# How side chains shape a minibinder's fit to the molybdopterin synthase sulfur carrier subunit

The starting design is a 91-residue minibinder that lays helices 1 and 4 against its target, the sulfur carrier subunit of molybdopterin synthase.

Target sequence: MRIEVLYFASLRDASGVEQESVEMPEGDASQLFDQLNARHGFALPRERLRVAVNSEFADWHRPLTDGDEVAFIPPVSGG

Starting binder: GPPISAEKLIEYYKQFLAMVNKMAARALGYTTEELRRLLRELERARTLDEIEEILEKYREYLKRNKLEELLEFVEEMMEEFREYREAIERQ

The two are predicted to dock like this:
């Protein structure tokens, strides 16, 4: 499935983009983050982030669907 | 980490508040005129004073509209903003 990912603050700086389209198997936001963390090498654990799906705060284990927009929201104080 | 610059702090807060604007519109089911006005103010903002004023306007808007999860997020943003601003001014 294809997911639109939005990066904020330190995650935007680490990835180098504000947004990217990502292909993944069926899964949830936690599995998506693990894939992107492996790719980009983010310095933050998932426990320090909030996630939003389609502009609503969401549980990390909520199943994603094709075309979902997922935002990973770090602490502003990125460190 | 190195201290954040005023320019970078403004950039981050503009990005986060644009997200808050979109999330508020989603929660209410449409973009209100006040949300459109706040977004225009945000897009024009260039100073720490302006960002702080806009943060307070979003906080009051979210409180009036009972968007409690977003309100909590914005209140955390305001607390962090003040801490970073103090660090910048100390330099």
């Amino acid at each position: 499935m294809r997911i639109e990912v939005l990066y904020f603050a330190s995650l935007r700086d680490a990835s180098g983009v504000e947004q990217e389209s990502v292909e993944m198997p069926e899964g949830d936001a936690s599995q998506l983050f693990d894939q992107l963390n492996a790719r980009h090498g983010f310095a933050l654990p998932r426990e320090r982030l909030r996630v939003a799906v389609n502009s609503e705060f969401a549980d990390w284990h909520r199943p994603l669907t094709d075309g979902d927009e997922v935002a990973f929201i770090p602490p502003v104080s990125g460190g | 980490g190195p201290p954040i610059s005023a320019e970078k702090l403004i950039e981050y807060y503009k990005q986060f508040l644009a997200m808050v604007n979109k999330m508020a519109a989603r929660a209410l089911g449409y973009t209100t005129e006040e949300l459109r006005r706040l977004l225009r103010e945000l897009e024009r903002a260039r100073t720490l004073d302006e960002i702080e004023e806009i943060l307070e306007k979003y906080r009051e808007y979210l409180k009036r509209n009972k968007l409690e999860e977003l309100l909590e997020f914005v209140e955390e943003m305001m607390e962090e903003f003040r801490e970073y601003r103090e660090a910048i001014e100390r330099q």

Helix 1 crosses a hydrophobic patch formed by target Phe8, Ala9, Ile73 and Val76, with target Arg12 and Asp13 at one end and Ser55 and Glu56 at the other. Helix 4 covers target Arg50 and Phe57 and reaches the target's C-terminal tail.

All structures and outcomes here come from computation, not measurement. Each mutant is compared with the parent sequence, meaning the best design at that point.

## Around target Phe57 and along helix 1

If the binder is given Met23Lys and Phe73Asp, it is predicted to bind the target far worse. In the parent, Met23 rests on target Ser55, Glu56 and Phe57, and binder Phe73 on target Arg50, Phe57 and Ile73. The mutant cannot be placed reliably, so its contacts are unknown. Burying two charges in place of hydrophobic groups is a plausible cost.

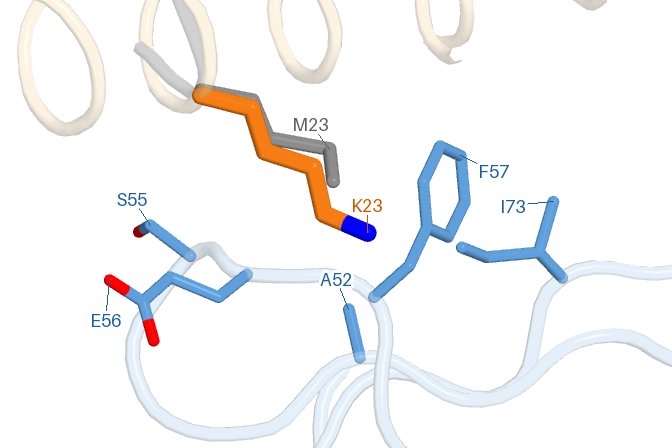
Met23Lys, overlaid on the parent's pose near target Ser55, Glu56 and Phe57, with the old side chain gray, the new one orange and target residues blue. In every panel, a dashed line is a polar contact in that particular model; the text counts only contacts that most of the models share.

With Glu11Pro, Tyr12Phe and Glu69Asp, predicted affinity is diminished versus the parent. Binder position 11 loses its salt bridge to target Arg12. Binder Phe12 still touches target Ala9 but has no hydroxyl to offer target Asp13, while binder Asp69 stays on target Phe57. Proline may also strain the helix, though these effects cannot be separated.

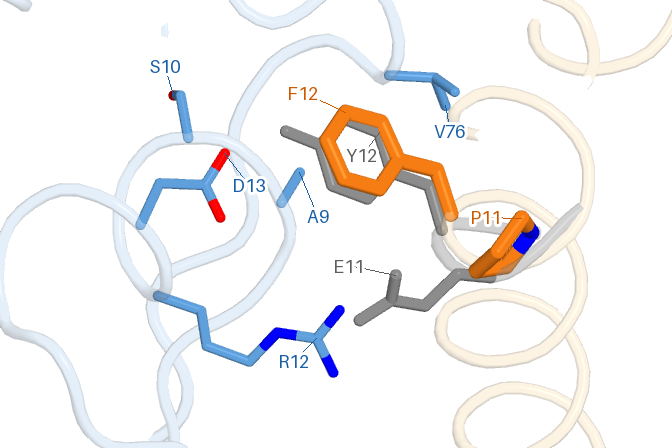
Tyr12Phe and Glu11Pro beside target Ala9, Arg12 and Asp13.

Against the parent sequence, the Gln15Glu mutant roughly ties on predicted affinity. Glutamine hydrogen-bonds to the backbone of target Tyr7 and Ala9. Glutamate keeps only the Ala9 bond but forms a salt bridge with target Arg12, which may make an even trade. The change is not kept.

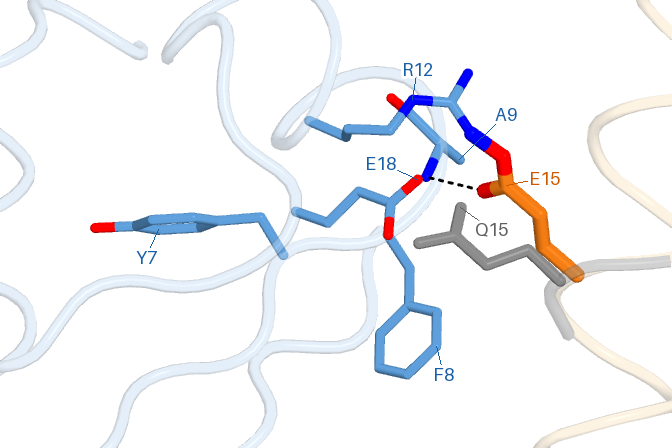
Gln15Glu with target Tyr7, Ala9 and Arg12.

The complex bearing Tyr12Ala and Phe73Ile is predicted to be far looser than the parent's. Alanine only grazes target Arg12, giving up tyrosine's packing against target Ala9 and Asp13 along with the hydrogen bond. Binder Ile73 still meets target Arg50 and Phe57 but no longer target Ile73. Removing both rings probably leaves the interface underpacked.

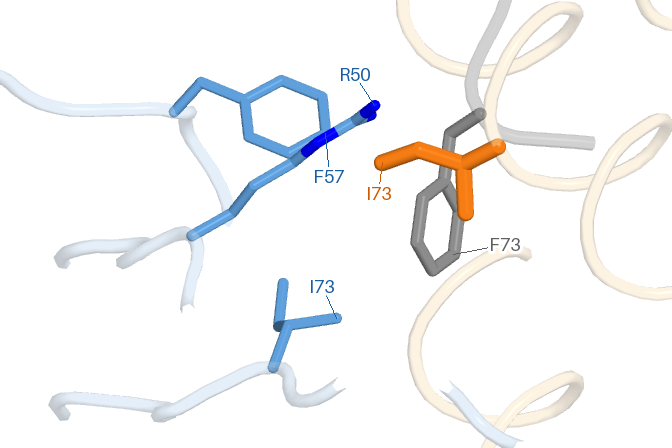
Binder Phe73Ile facing target Arg50, Phe57 and Ile73.

If Gln15Asn is applied, binding is expected to stay about flat, and the parent stands. The shorter amide touches target Phe8 but makes neither backbone hydrogen bond, which suggests that those bonds contribute little net stability.

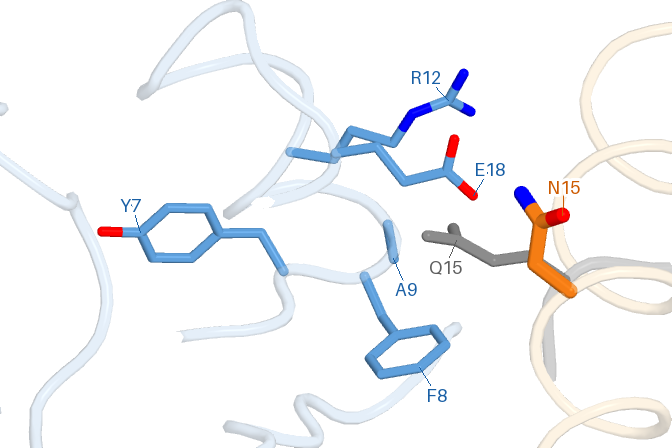
Gln15Asn near target Tyr7, Phe8 and Ala9.

The call for Gln15Glu, Phe16Asn and Lys22Arg is that predicted binding is sharply down. Binder Phe16 packs against target Phe8, Ala9, Ile73, Pro74 and Val76, all of which asparagine merely brushes. Binder Arg22 loses lysine's salt bridge to target Glu69. Gln15Glu again pairs with target Arg12 and is neutral alone, so suspicion falls on the other two changes.

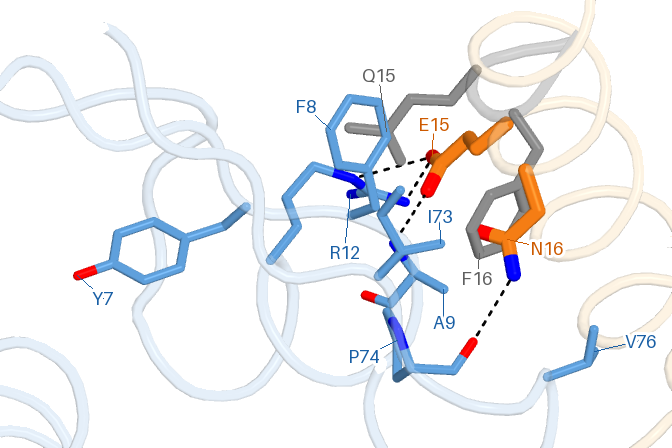
Phe16Asn and Gln15Glu among target Phe8, Ala9, Arg12, Ile73 and Val76.

## The edge at target Ser55, Glu56 and Glu69

Given Gly1Met and Lys22Arg, the binder is predicted to bind worse. The methionine only skims target Gly79, where glycine has no steady contact. Arginine keeps the positive charge but trades the salt bridge with target Glu69 for glancing contact with target Leu6 and Ser55. That lost pair may explain the drop, since equal charge does not ensure equal geometry.

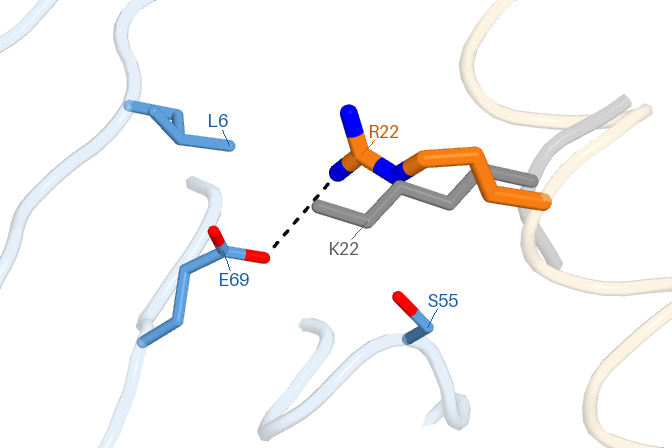
Lys22Arg with target Leu6, Ser55 and Glu69.

With Met23Leu and Arg26His, predicted affinity improves over the parent, and both changes are carried forward. Leucine keeps methionine's contacts with target Ser55 and Phe57, though not Glu56. Histidine lies on target Ser55 and Glu56, without arginine's salt bridge to Glu56 or its bond to the target Asn54 backbone. Leucine may fit more snugly, but the contacts do not clearly explain the gain.

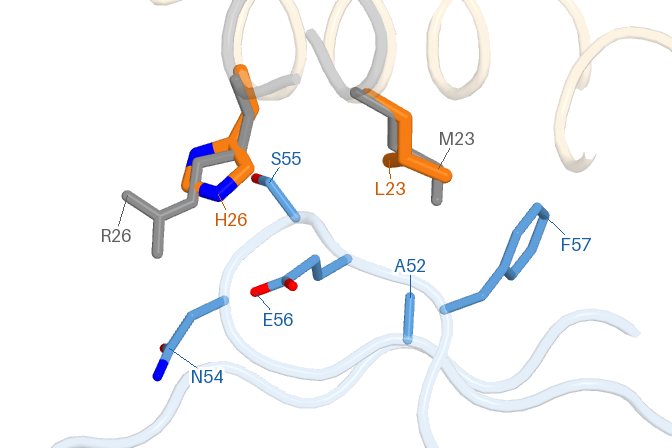
Arg26His and Met23Leu against target Asn54, Ser55, Glu56 and Phe57.

## The central patch and the target's tail

Against the parent sequence, the mutant with Tyr13Ser, Met19Phe and Tyr84Glu wins on predicted affinity and becomes the new parent. Binder Phe19 keeps methionine's contacts with target Phe8 and Ile73 and adds target Ala52 and Ala71, whose small side chains plausibly leave room for a ring.

Binder Ser13 largely lets go of target Val76, and binder Glu84 touches target Ser77 without tyrosine's backbone hydrogen bond. Meanwhile binder Ile4 and Leu9 settle onto that tail. Fuller central packing is an attractive explanation, but no change is tested alone.

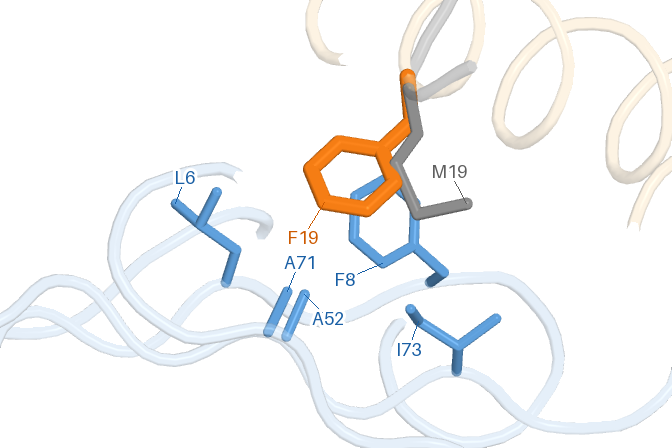
Met19Phe over target Phe8, Ala52, Ala71 and Ile73.

The complex bearing Phe16Ile is expected to be tighter than the parent's, so this change is kept. Isoleucine holds target Ile73 and Val76 but drops the ring's contacts with target Phe8, Ala9, Pro74 and Pro75. Binder Tyr12 gains target Ser10 and Gly78. Perhaps a compact side chain lets its neighbors seat better, provided it stays hydrophobic, unlike the earlier asparagine.

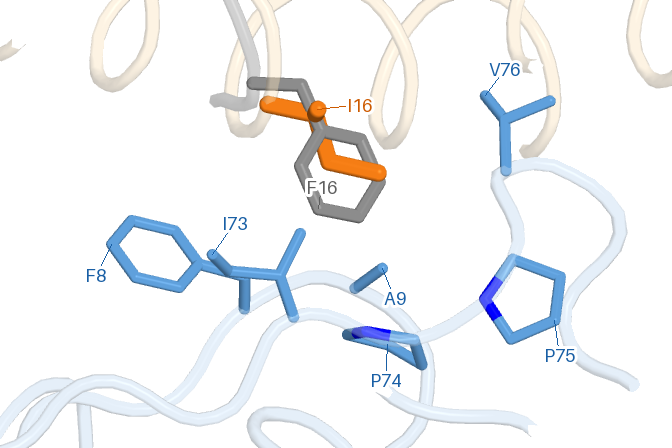
Phe16Ile beside target Phe8, Ile73, Pro74 and Val76.

## A binder loop and the rim at target Asp13

If Thr31Glu is applied, computed binding stays about level, and the parent is unchanged. Neither side chain at this loop position makes a lasting contact with the target, so the added charge presumably has little to act on.

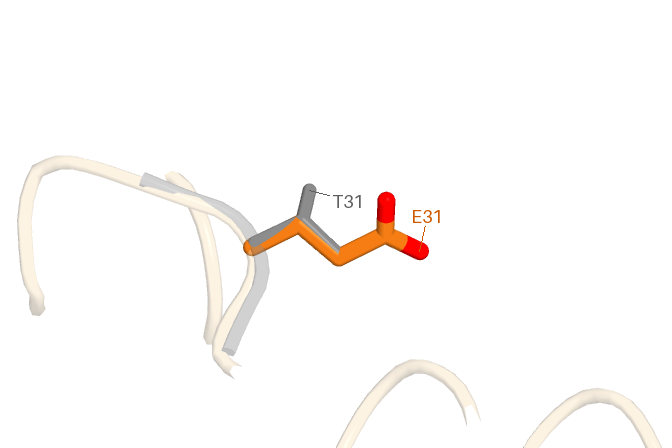
Thr31Glu, with no target residue close enough to draw.

For Tyr12Trp, the prediction is essentially flat binding, so tyrosine stays. Both rings touch target Ala9, Ser10, Asp13, Val76 and Gly78, and both hydrogen-bond to Asp13. Tryptophan also reaches target Ser77, without evident benefit. Either aromatic hydrogen-bond donor seems to serve.

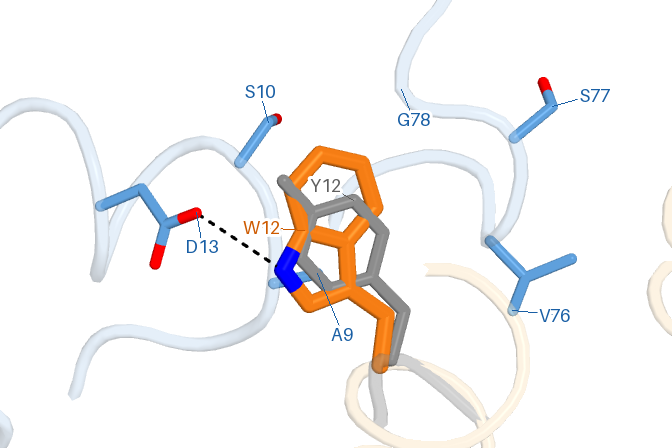
Tyr12Trp with target Ala9, Asp13, Val76 and Ser77.

## Where both helices meet target Phe57

If the binder receives Leu23Trp and Leu70Trp, it is expected to bind worse. Binder Trp23 keeps target Ser55 but loses Phe57, which binder position 70 touches both before and after. Binder Phe19 also slips off target Ala52, and binder His26 off target Glu56, suggesting that two bulky rings crowd this corner.

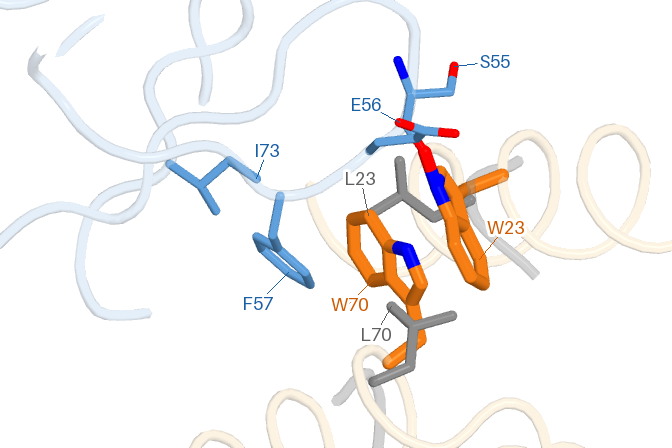
Leu23Trp and Leu70Trp around target Ser55, Glu56 and Phe57.

With Gln15Tyr, Leu23Thr and Phe73Tyr, modelled affinity is greatly diminished. Binder Tyr15 swaps the bond to the target Ala9 backbone for bonds to target Arg12 and Glu18. Binder Thr23 leaves target Phe57 and scarcely reaches Ser55, while binder Tyr73 keeps phenylalanine's partners. Lost packing at 23 or a poorly accommodated hydroxyl at 73 could be responsible.

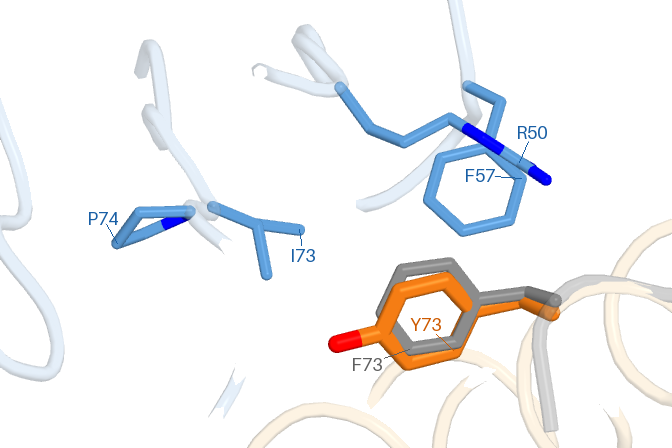
Binder Phe73Tyr against target Arg50, Phe57, Ile73 and Pro74.

Against the parent sequence, the mutant with Gln15Val and Leu23Arg loses heavily on predicted affinity. Valine touches target Phe8 in place of Ala9 and Arg12. Arginine bonds to the target Ser55 backbone and meets Glu56 but abandons Phe57, and binder Lys22 loses its salt bridge. Since position 15 tolerates other changes, the charge at 23 is the likelier cause.

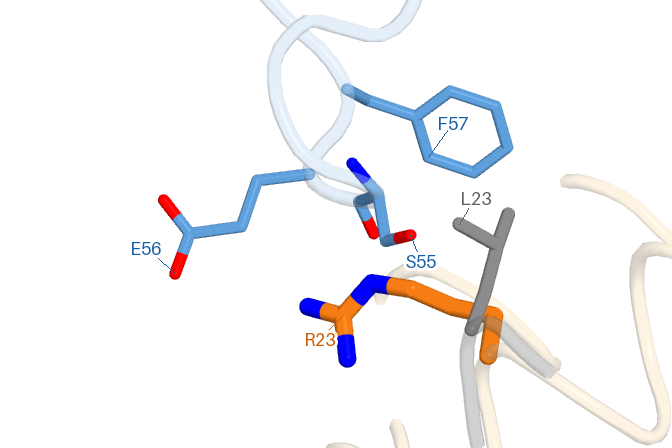
Leu23Arg near target Ser55, Glu56 and Phe57.

The complex bearing Lys8Tyr and Leu23Tyr is predicted to be looser than the parent's. Binder Tyr8 replaces a salt bridge to target Asp13 with faint contacts, and binder Tyr23 touches target Glu56 instead of Phe57. Binder Tyr12 gains backbone hydrogen bonds to the target's tail as binder Ile4 and Leu9 release it, and those bonds apparently fail to compensate.

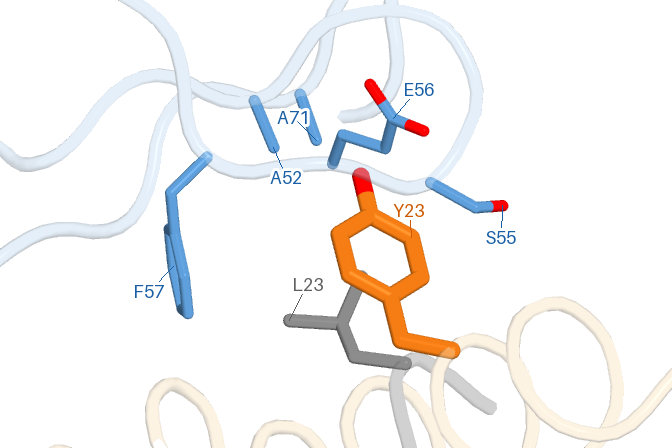
Leu23Tyr with target Ser55, Glu56 and Phe57.

## The strands carrying target Arg50 and Ala71

If Phe19Ile and Glu76Trp are applied, binding is expected to stay about flat, so neither is kept. Isoleucine retains target Phe8 and Ile73 but loses Ala52 and Ala71. Tryptophan exchanges a salt bridge with target Arg50 for contact with target Pro75. New salt bridges, from binder Glu69 to target Arg50 and binder Glu80 to target Arg48, may offset the losses.

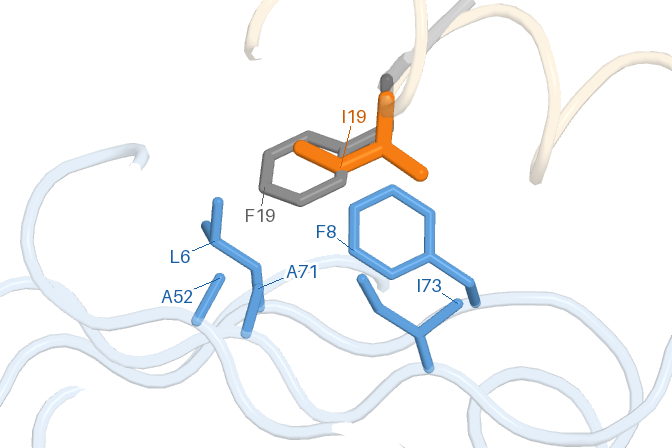
Phe19Ile over target Phe8, Ala52, Ala71 and Ile73.

## The whole interface

The best design in the series carries Tyr13Ser, Phe16Ile, Met19Phe, Met23Leu, Arg26His and Tyr84Glu. Its interface is confidently modelled, and it is predicted to bind far better than the start.

Its sequence: GPPISAEKLIEYSKQILAFVNKLAAHALGYTTEELRRLLRELERARTLDEIEEILEKYREYLKRNKLEELLEFVEEMMEEFREEREAIERQ

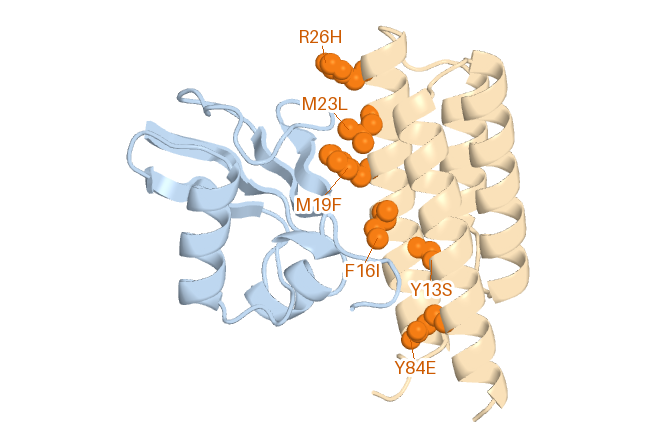
The final complex, with the target pale blue, the binder pale orange and side chains that differ from the start as orange spheres.

The predictions favor a hydrophobic core at binder positions 16, 19, 23 and 73, with side chains sized to fit. Isoleucine beats phenylalanine at 16, over target Ile73 and Val76, and this is the only gain traced to a single change. Phenylalanine suits 19, although isoleucine ties when paired with Glu76Trp. Around target Phe57, the preference is for binder Leu23 and Phe73, on evidence from combined changes.

At the rim, the predictions favor an aromatic hydrogen-bond donor at binder position 12, with lysines at 8 and 22 to pair with target Asp13 and Glu69. Binder position 15 accepts glutamine, glutamate or asparagine. The changes to avoid are those seen in mutants with weaker predicted binding: charged or polar side chains in the core, large rings at 23, a smaller residue at 73, and replacements that break the rim's bonds to target Asp13 or Glu69.